# Side-chain replacements in a minibinder against a bacterial thioesterase domain-containing protein

The target is a thioesterase domain-containing protein from bacteria.

Target sequence: MEEYRHKLDFLVRDYECDLEGIVNNAVYMHYLEHARHEFLKTLEIDFSEFSKNNINLVVVKAELNYKKYLTSGDRFWVGTNLSRFSPLRFAFNQTIHLYPDDKVALTAFTVCTAIDERKKPILPEKIKNLFENN

Starting minibinder sequence: SFTMTDEELQDSKEDAAVLLEDADEAELEIKDGTLSAVAIAPNAFLKFSLSKKGDYRYILIVLGEREEKAFKVNSLAKAGQAISNVVKEFFKDQ

Modelled complex:
Amino acid sequence: MEEYRHKLDFLVRDYECDLEGIVNNAVYMHYLEHARHEFLKTLEIDFSEFSKNNINLVVVKAELNYKKYLTSGDRFWVGTNLSRFSPLRFAFNQTIHLYPDDKVALTAFTVCTAIDERKKPILPEKIKNLFENN
Amino acid sequence: SFTMTDEELQDSKEDAAVLLEDADEAELEIKDGTLSAVAIAPNAFLKFSLSKKGDYRYILIVLGEREEKAFKVNSLAKAGQAISNVVKEFFKDQ
Repeated sequence: MEEYRHKLDFLVRDYECDLEGIVNNAVYMHYLEHARHEFLKTLEIDFSEFSKNNINLVVVKAELNYKKYLTSGDRFWVGTNLSRFSPLRFAFNQTIHLYPDDKVALTAFTVCTAIDERKKPILPEKIKNLFENN
Repeated sequence: SFTMTDEELQDSKEDAAVLLEDADEAELEIKDGTLSAVAIAPNAFLKFSLSKKGDYRYILIVLGEREEKAFKVNSLAKAGQAISNVVKEFFKDQ
């Protein structure tokens, strides 16, 4: 059974759907991004503080596997895990699960890096420390 | 058991090159599934290698003090940390 470090509940809104009531494929990236930001907030990683220091998180690779459509009024949740990918890169593993039976609607693998004011890849200490603890 | 993909090893090489960009000299290569790096700075020398199976070793000389270690890493997190840590030490007294 898969364990997630973070879970976030969502409800599909009508304006997110096309005329057939199906969620636009690009909207899934917004769900995943929101879940990543909420997860990082629980780890006391504040994007506004990063922005003040001219540090921006950048997606360098995203792989999404669409398994089931979401439709207007569907309730779902996003499970999020974080891992290190390379010396300067880290990755999120995320899955969208439909209520009530938790069927998988989408899986995602997102590789990120942080970029400083000189557009140089860095690994911020707050993120590095997530991998150094027991 | 832990094994890195070719992509993961290549990305580790690219990240190590960024980490070593301020060295006087740095050479990195991947050969036969092993990332190797050599770096030179005024008061430091570093050589390390990392295989896809996590065999990690380094020689570090800083201000004439030599350190040599070899150990196995069992995750991408530990591999990345091992490279980042030794490069940090290489630049410590610059």

All structures and binding outcomes here are computer predictions of how the two proteins meet, and none has been measured.

## Val18Glu

Due to Val18Glu, the predicted interaction is severely undermined relative to the parent sequence, meaning the best design so far. Val18, in the binder's first helix, rests against the target's Leu88, and the mutant has no reliable bound pose. A carboxylate is costly to strip of water and gains little from a leucine neighbour, which probably accounts for the loss.

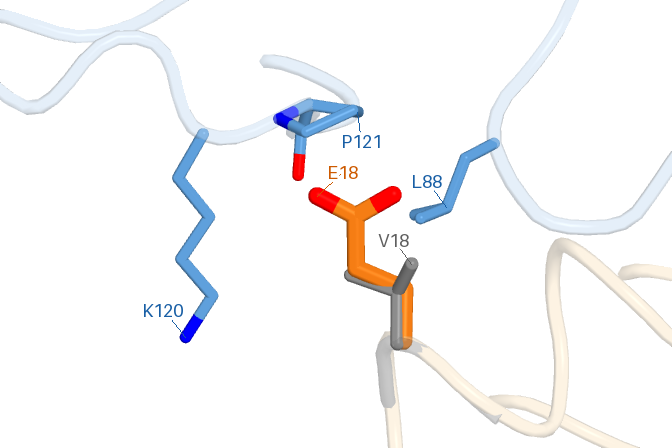
Val18Glu laid onto the parent's pose near target Leu88, Lys120 and Pro121, with the old side chain gray, the new one orange and the target's residues blue. Each close-up shows one of several predicted models, with close polar atoms joined by dashes; only those that persist from model to model count as bonds in the text.

## Gln81Lys

Gln81Lys: a much worse binder than the parent sequence, by prediction. Gln81, in the binder's second helix, only grazes the target's Arg84, Phe131 and Glu132, yet the mutant cannot be placed on the target with confidence. Such faint contacts do not explain so large a drop. The starting design remains the parent.

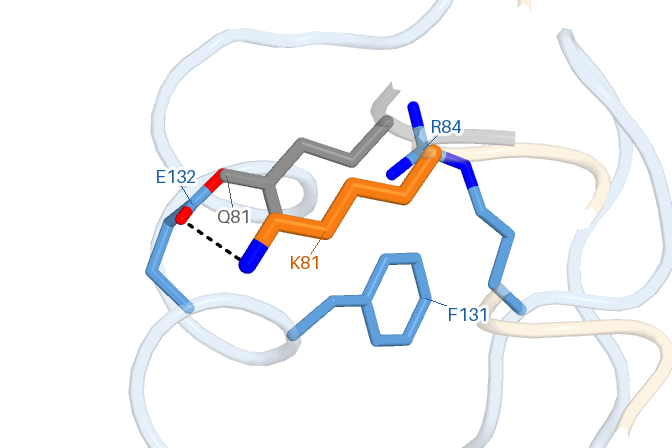
Gln81Lys beside target Arg84, Phe131 and Glu132.

## Ile40Lys

Once Ile40Lys is made, the binder is expected to grip the target more tightly than the parent sequence does. Position 40 lies in the binder's second strand, and neither isoleucine nor lysine makes a lasting contact with the target. The cause may be indirect, perhaps involving the binder's own fold or overall charge, but the contacts do not reveal it. Lys40 is carried forward in the new parent sequence.

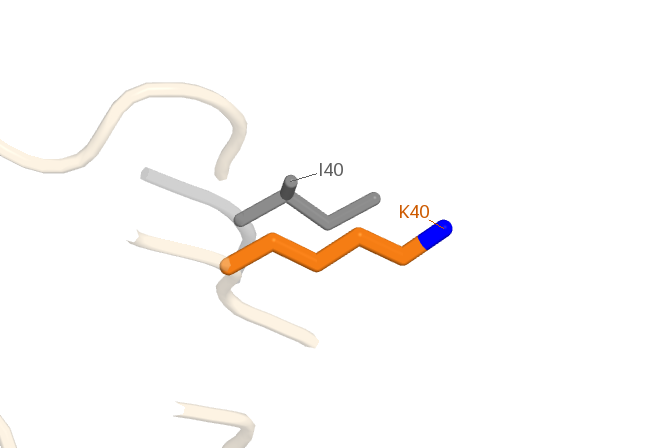
Ile40Lys, with no target residue close enough to be drawn.

## Gly80Trp

The predicted effect of Gly80Trp on binding, judged against the parent sequence, is a large reduction. Gly80, in the binder's second helix, brushes the target's Arg84, Ser86 and Pro87. With tryptophan there, no dependable complex emerges. Glycine lets a helix approach another surface closely, and a bulky indole ring probably has no room in this gap.

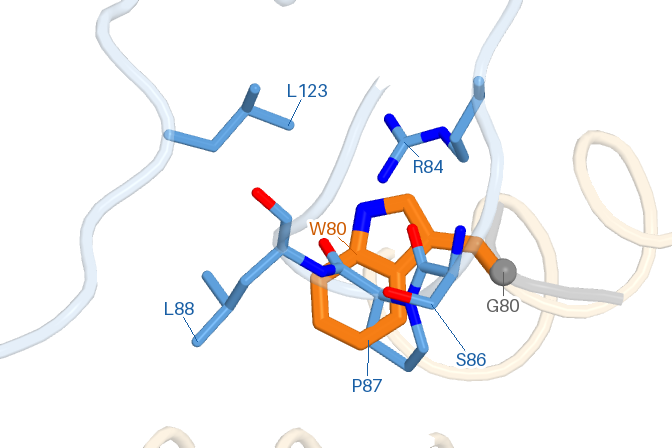
Gly80Trp laid onto the parent's pose, near target Arg84, Ser86, Pro87 and Leu88.

## Asp15Leu

Predicted affinity for the target following Asp15Leu, with the parent sequence as reference, decreases sharply. Asp15, in the binder's first helix, sits against the target's Pro87, Leu88 and Arg89. It hydrogen-bonds to Ser86 and to the backbone of Leu88 and Arg89, and forms a salt bridge with Arg89.

Leucine has a similar branched shape but can make none of these polar bonds. The mutant's binding position becomes uncertain, plausibly because it would cover the target loop's polar groups without giving them a partner.

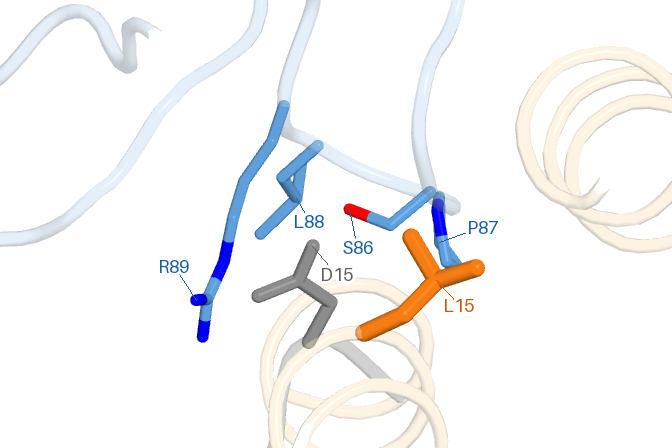
Asp15Leu laid onto the parent's pose, with target Ser86, Pro87, Leu88 and Arg89.

## Glu14Gly

Due to Glu14Gly, the modelled interaction is greatly weakened. In the parent sequence, Glu14 reaches from the binder's first helix to form a salt bridge with the target's Arg89, whereas the mutant settles into no trustworthy pose. Glycine removes the charge and also makes a helix less stable, so either effect could be responsible.

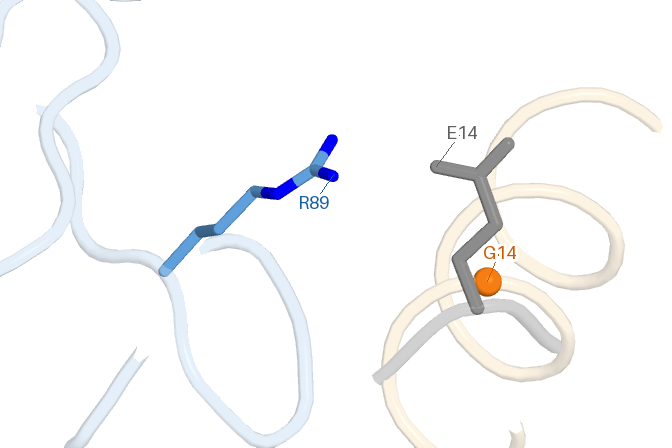
Glu14Gly opposite target Arg89.

## Leu76Tyr and Gln81Phe

Leu76Tyr with Gln81Phe: a far worse predicted binder than the parent sequence. Both positions are in the binder's second helix, where Leu76 leans on the target's Phe85 and Gln81 skims Arg84 and Glu132. The double mutant lacks a convincing bound arrangement. The aromatic rings may crowd this face of the helix, but the loss cannot be assigned to either replacement alone.

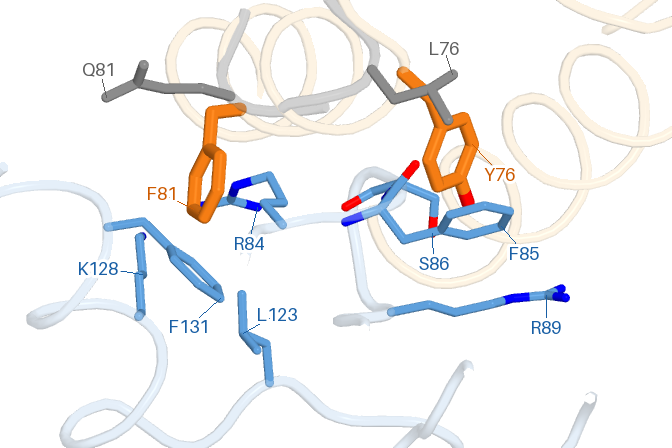
Leu76Tyr and Gln81Phe laid onto the parent's pose, with target residues including Arg84, Phe85 and Phe131.

## Lys88Arg

Once Lys88Arg is made, the binder is predicted to hold the target far more loosely than the parent sequence does. The binder's Lys88, in the second helix, lies close to the target's Lys128, setting positive charge against positive charge. Arginine keeps that mismatch and adds a broader head group, and the mutant cannot be positioned reliably. Repulsion may contribute, although it is already present in the parent and does not explain the size of the drop.

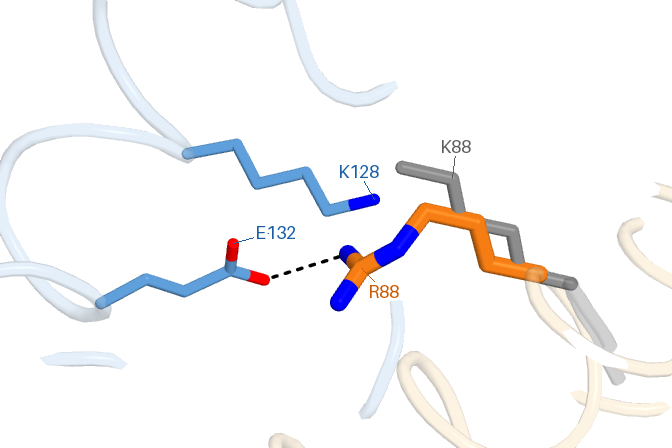
Lys88Arg near target Lys128 and Glu132.

## Glu7Leu and Leu19His

The computed effect of Glu7Leu and Leu19His on binding, judged against the parent sequence, is a steep reduction. In the binder's first helix, Glu7 forms a salt bridge with the target's Lys61, and Leu19 nestles against the target's Leu88. No credible complex is found for the mutant. Leucine cannot make the salt bridge, and histidine brings a polar ring to a hydrophobic contact, but their separate effects are unknown.

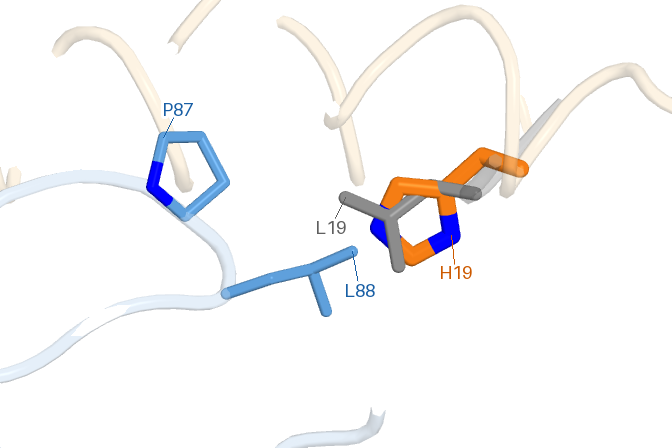
Leu19His beside target Pro87 and Leu88.

## Ser12Thr and Leu76Ile

Modelled affinity following Ser12Thr and Leu76Ile falls far below that of the parent sequence. Ser12, in the binder's first helix, makes only glancing contact with the target's Ser86 and Pro87, while Leu76 in the second helix lies against the target's Phe85. The mutant's placement is doubtful.

Both replacements look conservative, but each introduces a branch at the beta carbon. That moves bulk toward the backbone and may disturb the helices or their fit to the target. Either replacement, or both, could be the cause.

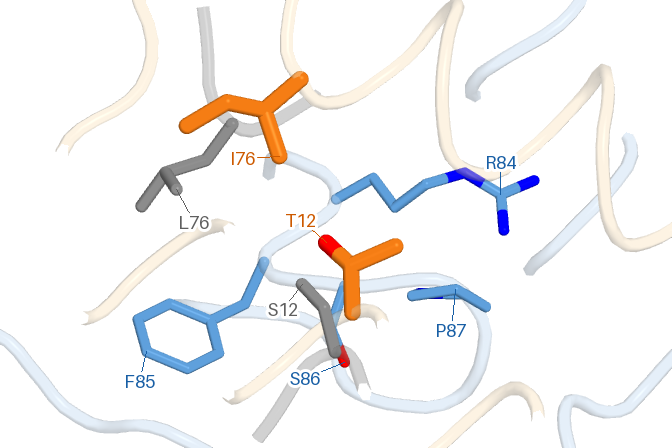
Ser12Thr and Leu76Ile with target Arg84, Phe85, Ser86 and Pro87.

## Val18Glu and Glu21Asn

Due to Val18Glu and Glu21Asn, the predicted interaction is heavily undermined. In the parent sequence, the binder's Val18 touches the target's Leu88 and Lys120. Glu21, in a binder loop, lies along Lys120 and forms a salt bridge with it.

The mutant in effect moves a negative charge from position 21 to position 18, and no well-defined pose results. Val18Glu alone brings a large predicted loss in the starting design and may suffice here, so this mutant says little about Asn21.

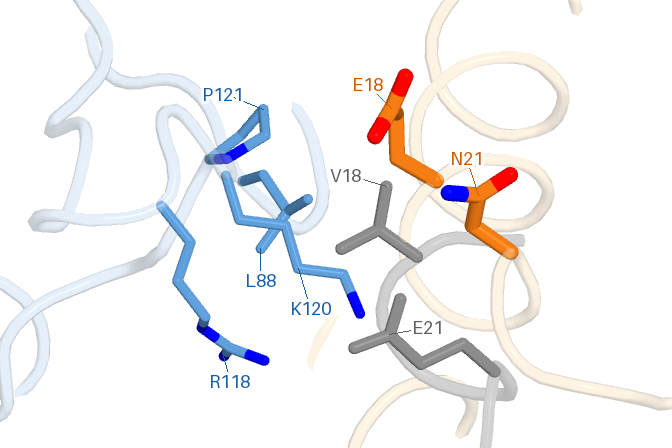
Val18Glu and Glu21Asn near target Leu88, Arg118, Lys120 and Pro121.

## Gln81Lys with Lys40 in place

Gln81Lys, made in the parent sequence that carries Lys40: essentially no change in predicted binding. Where the binder's Gln81 grazes the target's Arg84 and Glu132, Lys81 lies against Arg84. Elsewhere, the salt bridge between binder Glu7 and target Lys61 disappears, so the gain and loss may cancel. The replacement is not kept.

The same replacement causes a large predicted loss in the starting design, and the contacts do not explain the difference. An outcome in one background need not hold in another.

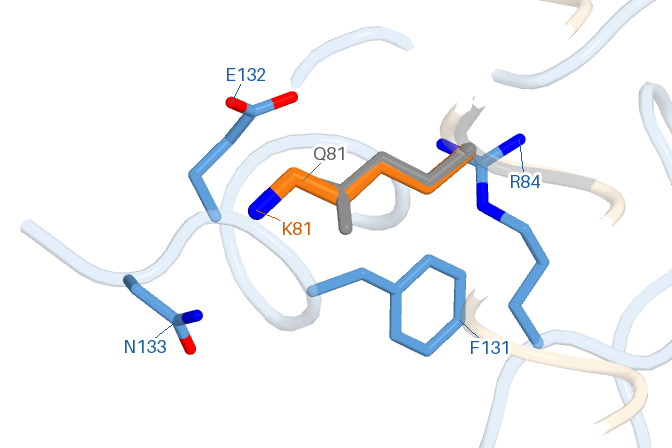
Gln81Lys near target Arg84, Phe131, Glu132 and Asn133.

## Glu21Tyr

Once Glu21Tyr is made, the binder is expected to grip the target much more weakly than the parent sequence does. Tyrosine removes the binder loop's salt bridge to the target's Lys120, and the mutant has no secure binding position. An aromatic ring can lie against a lysine, but here it appears to be a poor substitute for an opposite charge.

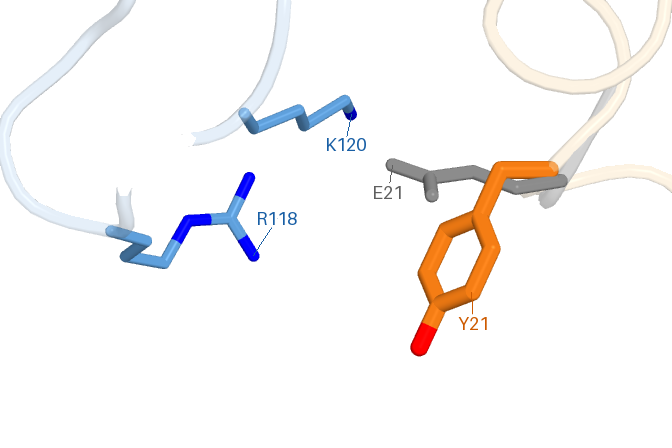
Glu21Tyr laid onto the parent's pose, beside target Arg118 and Lys120.

## Asp15Met

The predicted effect of Asp15Met on binding, judged against the parent sequence, is a severe reduction. Methionine is flexible, but it cannot reproduce the binder aspartate's hydrogen bonds to the target's Ser86 and loop backbone, or its salt bridge with Arg89. As with leucine, the complex is left unresolved. Similar outcomes for two differently shaped hydrophobic residues suggest that this site depends on the carboxylate.

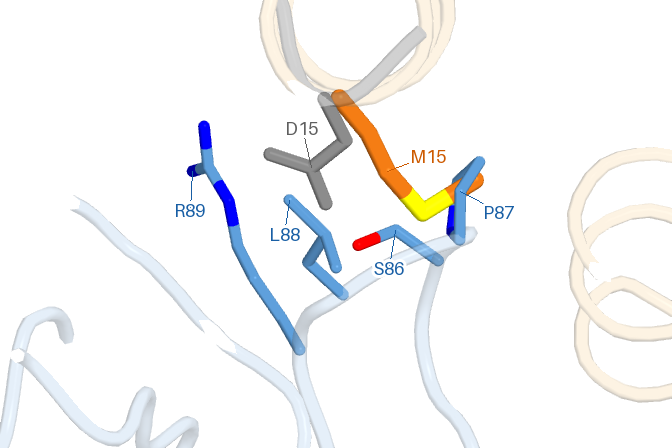
Asp15Met laid onto the parent's pose, with target Ser86, Pro87, Leu88 and Arg89.

## Asp11Gly

Computed affinity following Asp11Gly, with the parent sequence as reference, drops steeply. Asp11, in the binder's first helix, rests against the target's Phe85 and Arg89 and forms a salt bridge with the arginine. The mutant yields no reliable pose. Glycine takes away packing, charge and helix stability together, so this result does not show which matters most.

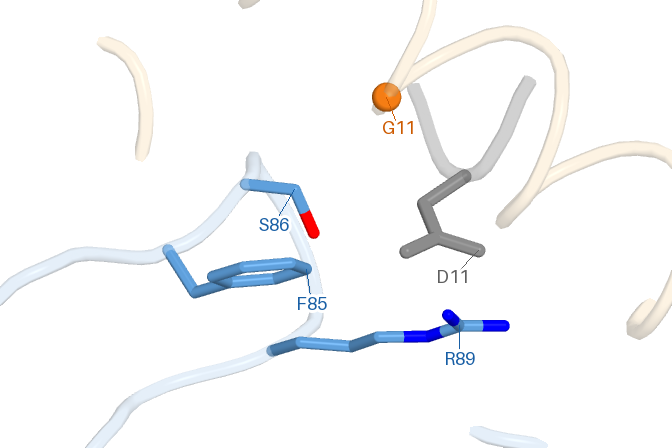
Asp11Gly near target Phe85, Ser86 and Arg89.

## Ser12Met and Lys88Glu

Due to Ser12Met and Lys88Glu, the predicted interaction is reinforced. The binder's Ser12 only just reaches the target's Ser86 and Pro87, whereas Met12 settles against both, its long, flexible side chain apparently filling spare room. At binder position 88, glutamate turns the like-charge encounter with the target's Lys128 into a salt bridge. Elsewhere, binder Glu8 loses its contact with target Phe85.

Each replacement makes chemical sense, but neither is tested alone, so the credit belongs to the pair. Both join Lys40 in the new parent sequence.

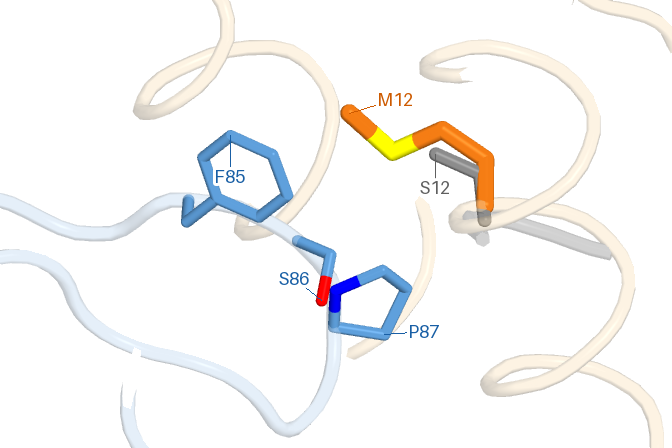
Ser12Met with target Phe85, Ser86 and Pro87.

## Leu19Tyr

Leu19Tyr: a far poorer binder than the parent sequence, as modelled. Leu19, in the binder's first helix, meets the target's Leu88 in a simple aliphatic contact, and with tyrosine the binder cannot be placed confidently. A larger, rigid ring with a polar tip probably fits this spot badly. The earlier mutant containing His19 agrees with that reading, though it also carries another replacement.

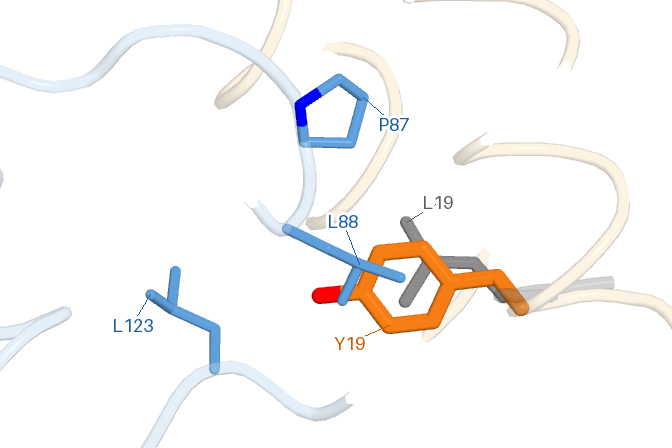
Leu19Tyr near target Pro87, Leu88 and Leu123.

## Asp11Val

Once Asp11Val is made, the binder is predicted to grip the target more tightly than the parent sequence does. In this parent, the binder's Asp11 touches the target's Arg89 and forms a salt bridge with it. Val11 gives up the bridge but lies against both Arg89 and Phe85.

Nonpolar contact with the phenylalanine ring appears to outweigh the lost charge, perhaps because binder Glu14 and Asp15 still pair with Arg89. The earlier loss with glycine therefore more likely reflects missing packing or a looser helix than a need for an acid. Val11 is kept.

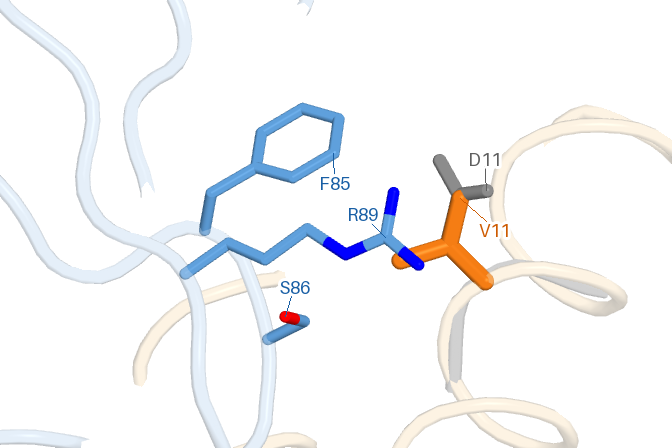
Asp11Val near target Phe85, Ser86 and Arg89.

## The resulting design

The best design overall carries Asp11Val, Ser12Met, Ile40Lys and Lys88Glu. It is predicted to bind far better than the starting design, and its interface is modelled with confidence.

Final minibinder sequence: SFTMTDEELQVMKEDAAVLLEDADEAELEIKDGTLSAVAKAPNAFLKFSLSKKGDYRYILIVLGEREEKAFKVNSLAKAGQAISNVVEEFFKDQ

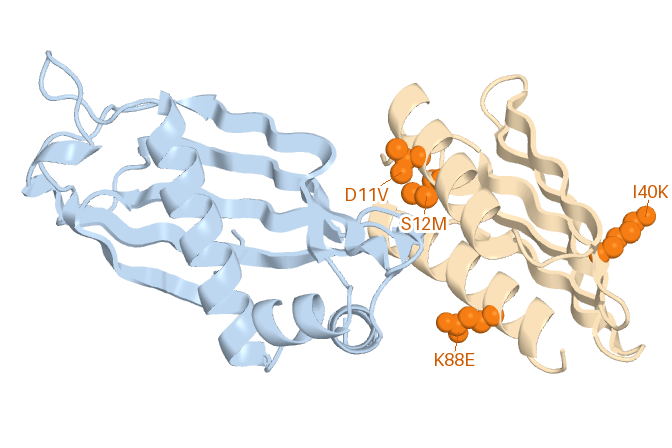
The whole final complex, with the target pale blue, the binder pale orange and the side chains that differ from the start as orange spheres.

## What the predictions favor for this target

The predictions favor a binder built around the target's loop from Phe85 to Arg89. At the centre, binder Asp15 supplies a carboxylate for target Ser86, Arg89 and the backbone of Leu88. Further acids meet the target's positive charges: Glu14 pairs with Arg89, Glu21 with Lys120 and Glu88 with Lys128.

Around these, the predictions favor nonpolar side chains without rings. Binder Val11 and Leu76 cover target Phe85, Met12 and Ile83 meet Pro87, and Val18 and Leu19 meet Leu88. The support for Met12 and Glu88 comes only as a pair. Binder Ala77 touches target Arg84 and binder Ser84 hydrogen-bonds to it, although neither these positions nor Ile83 is tested by replacement. Lys40 is favored for reasons the contacts leave open.

The predictions argue against hydrophobic residues at binder position 15, glycine at 11 or 14, glutamate at 18, tyrosine at 19 or 21, tryptophan in place of Gly80, and arginine at 88. A salt bridge is worth giving up only where, as at position 11, other acids still serve the target's charge and a hydrophobic surface is within reach.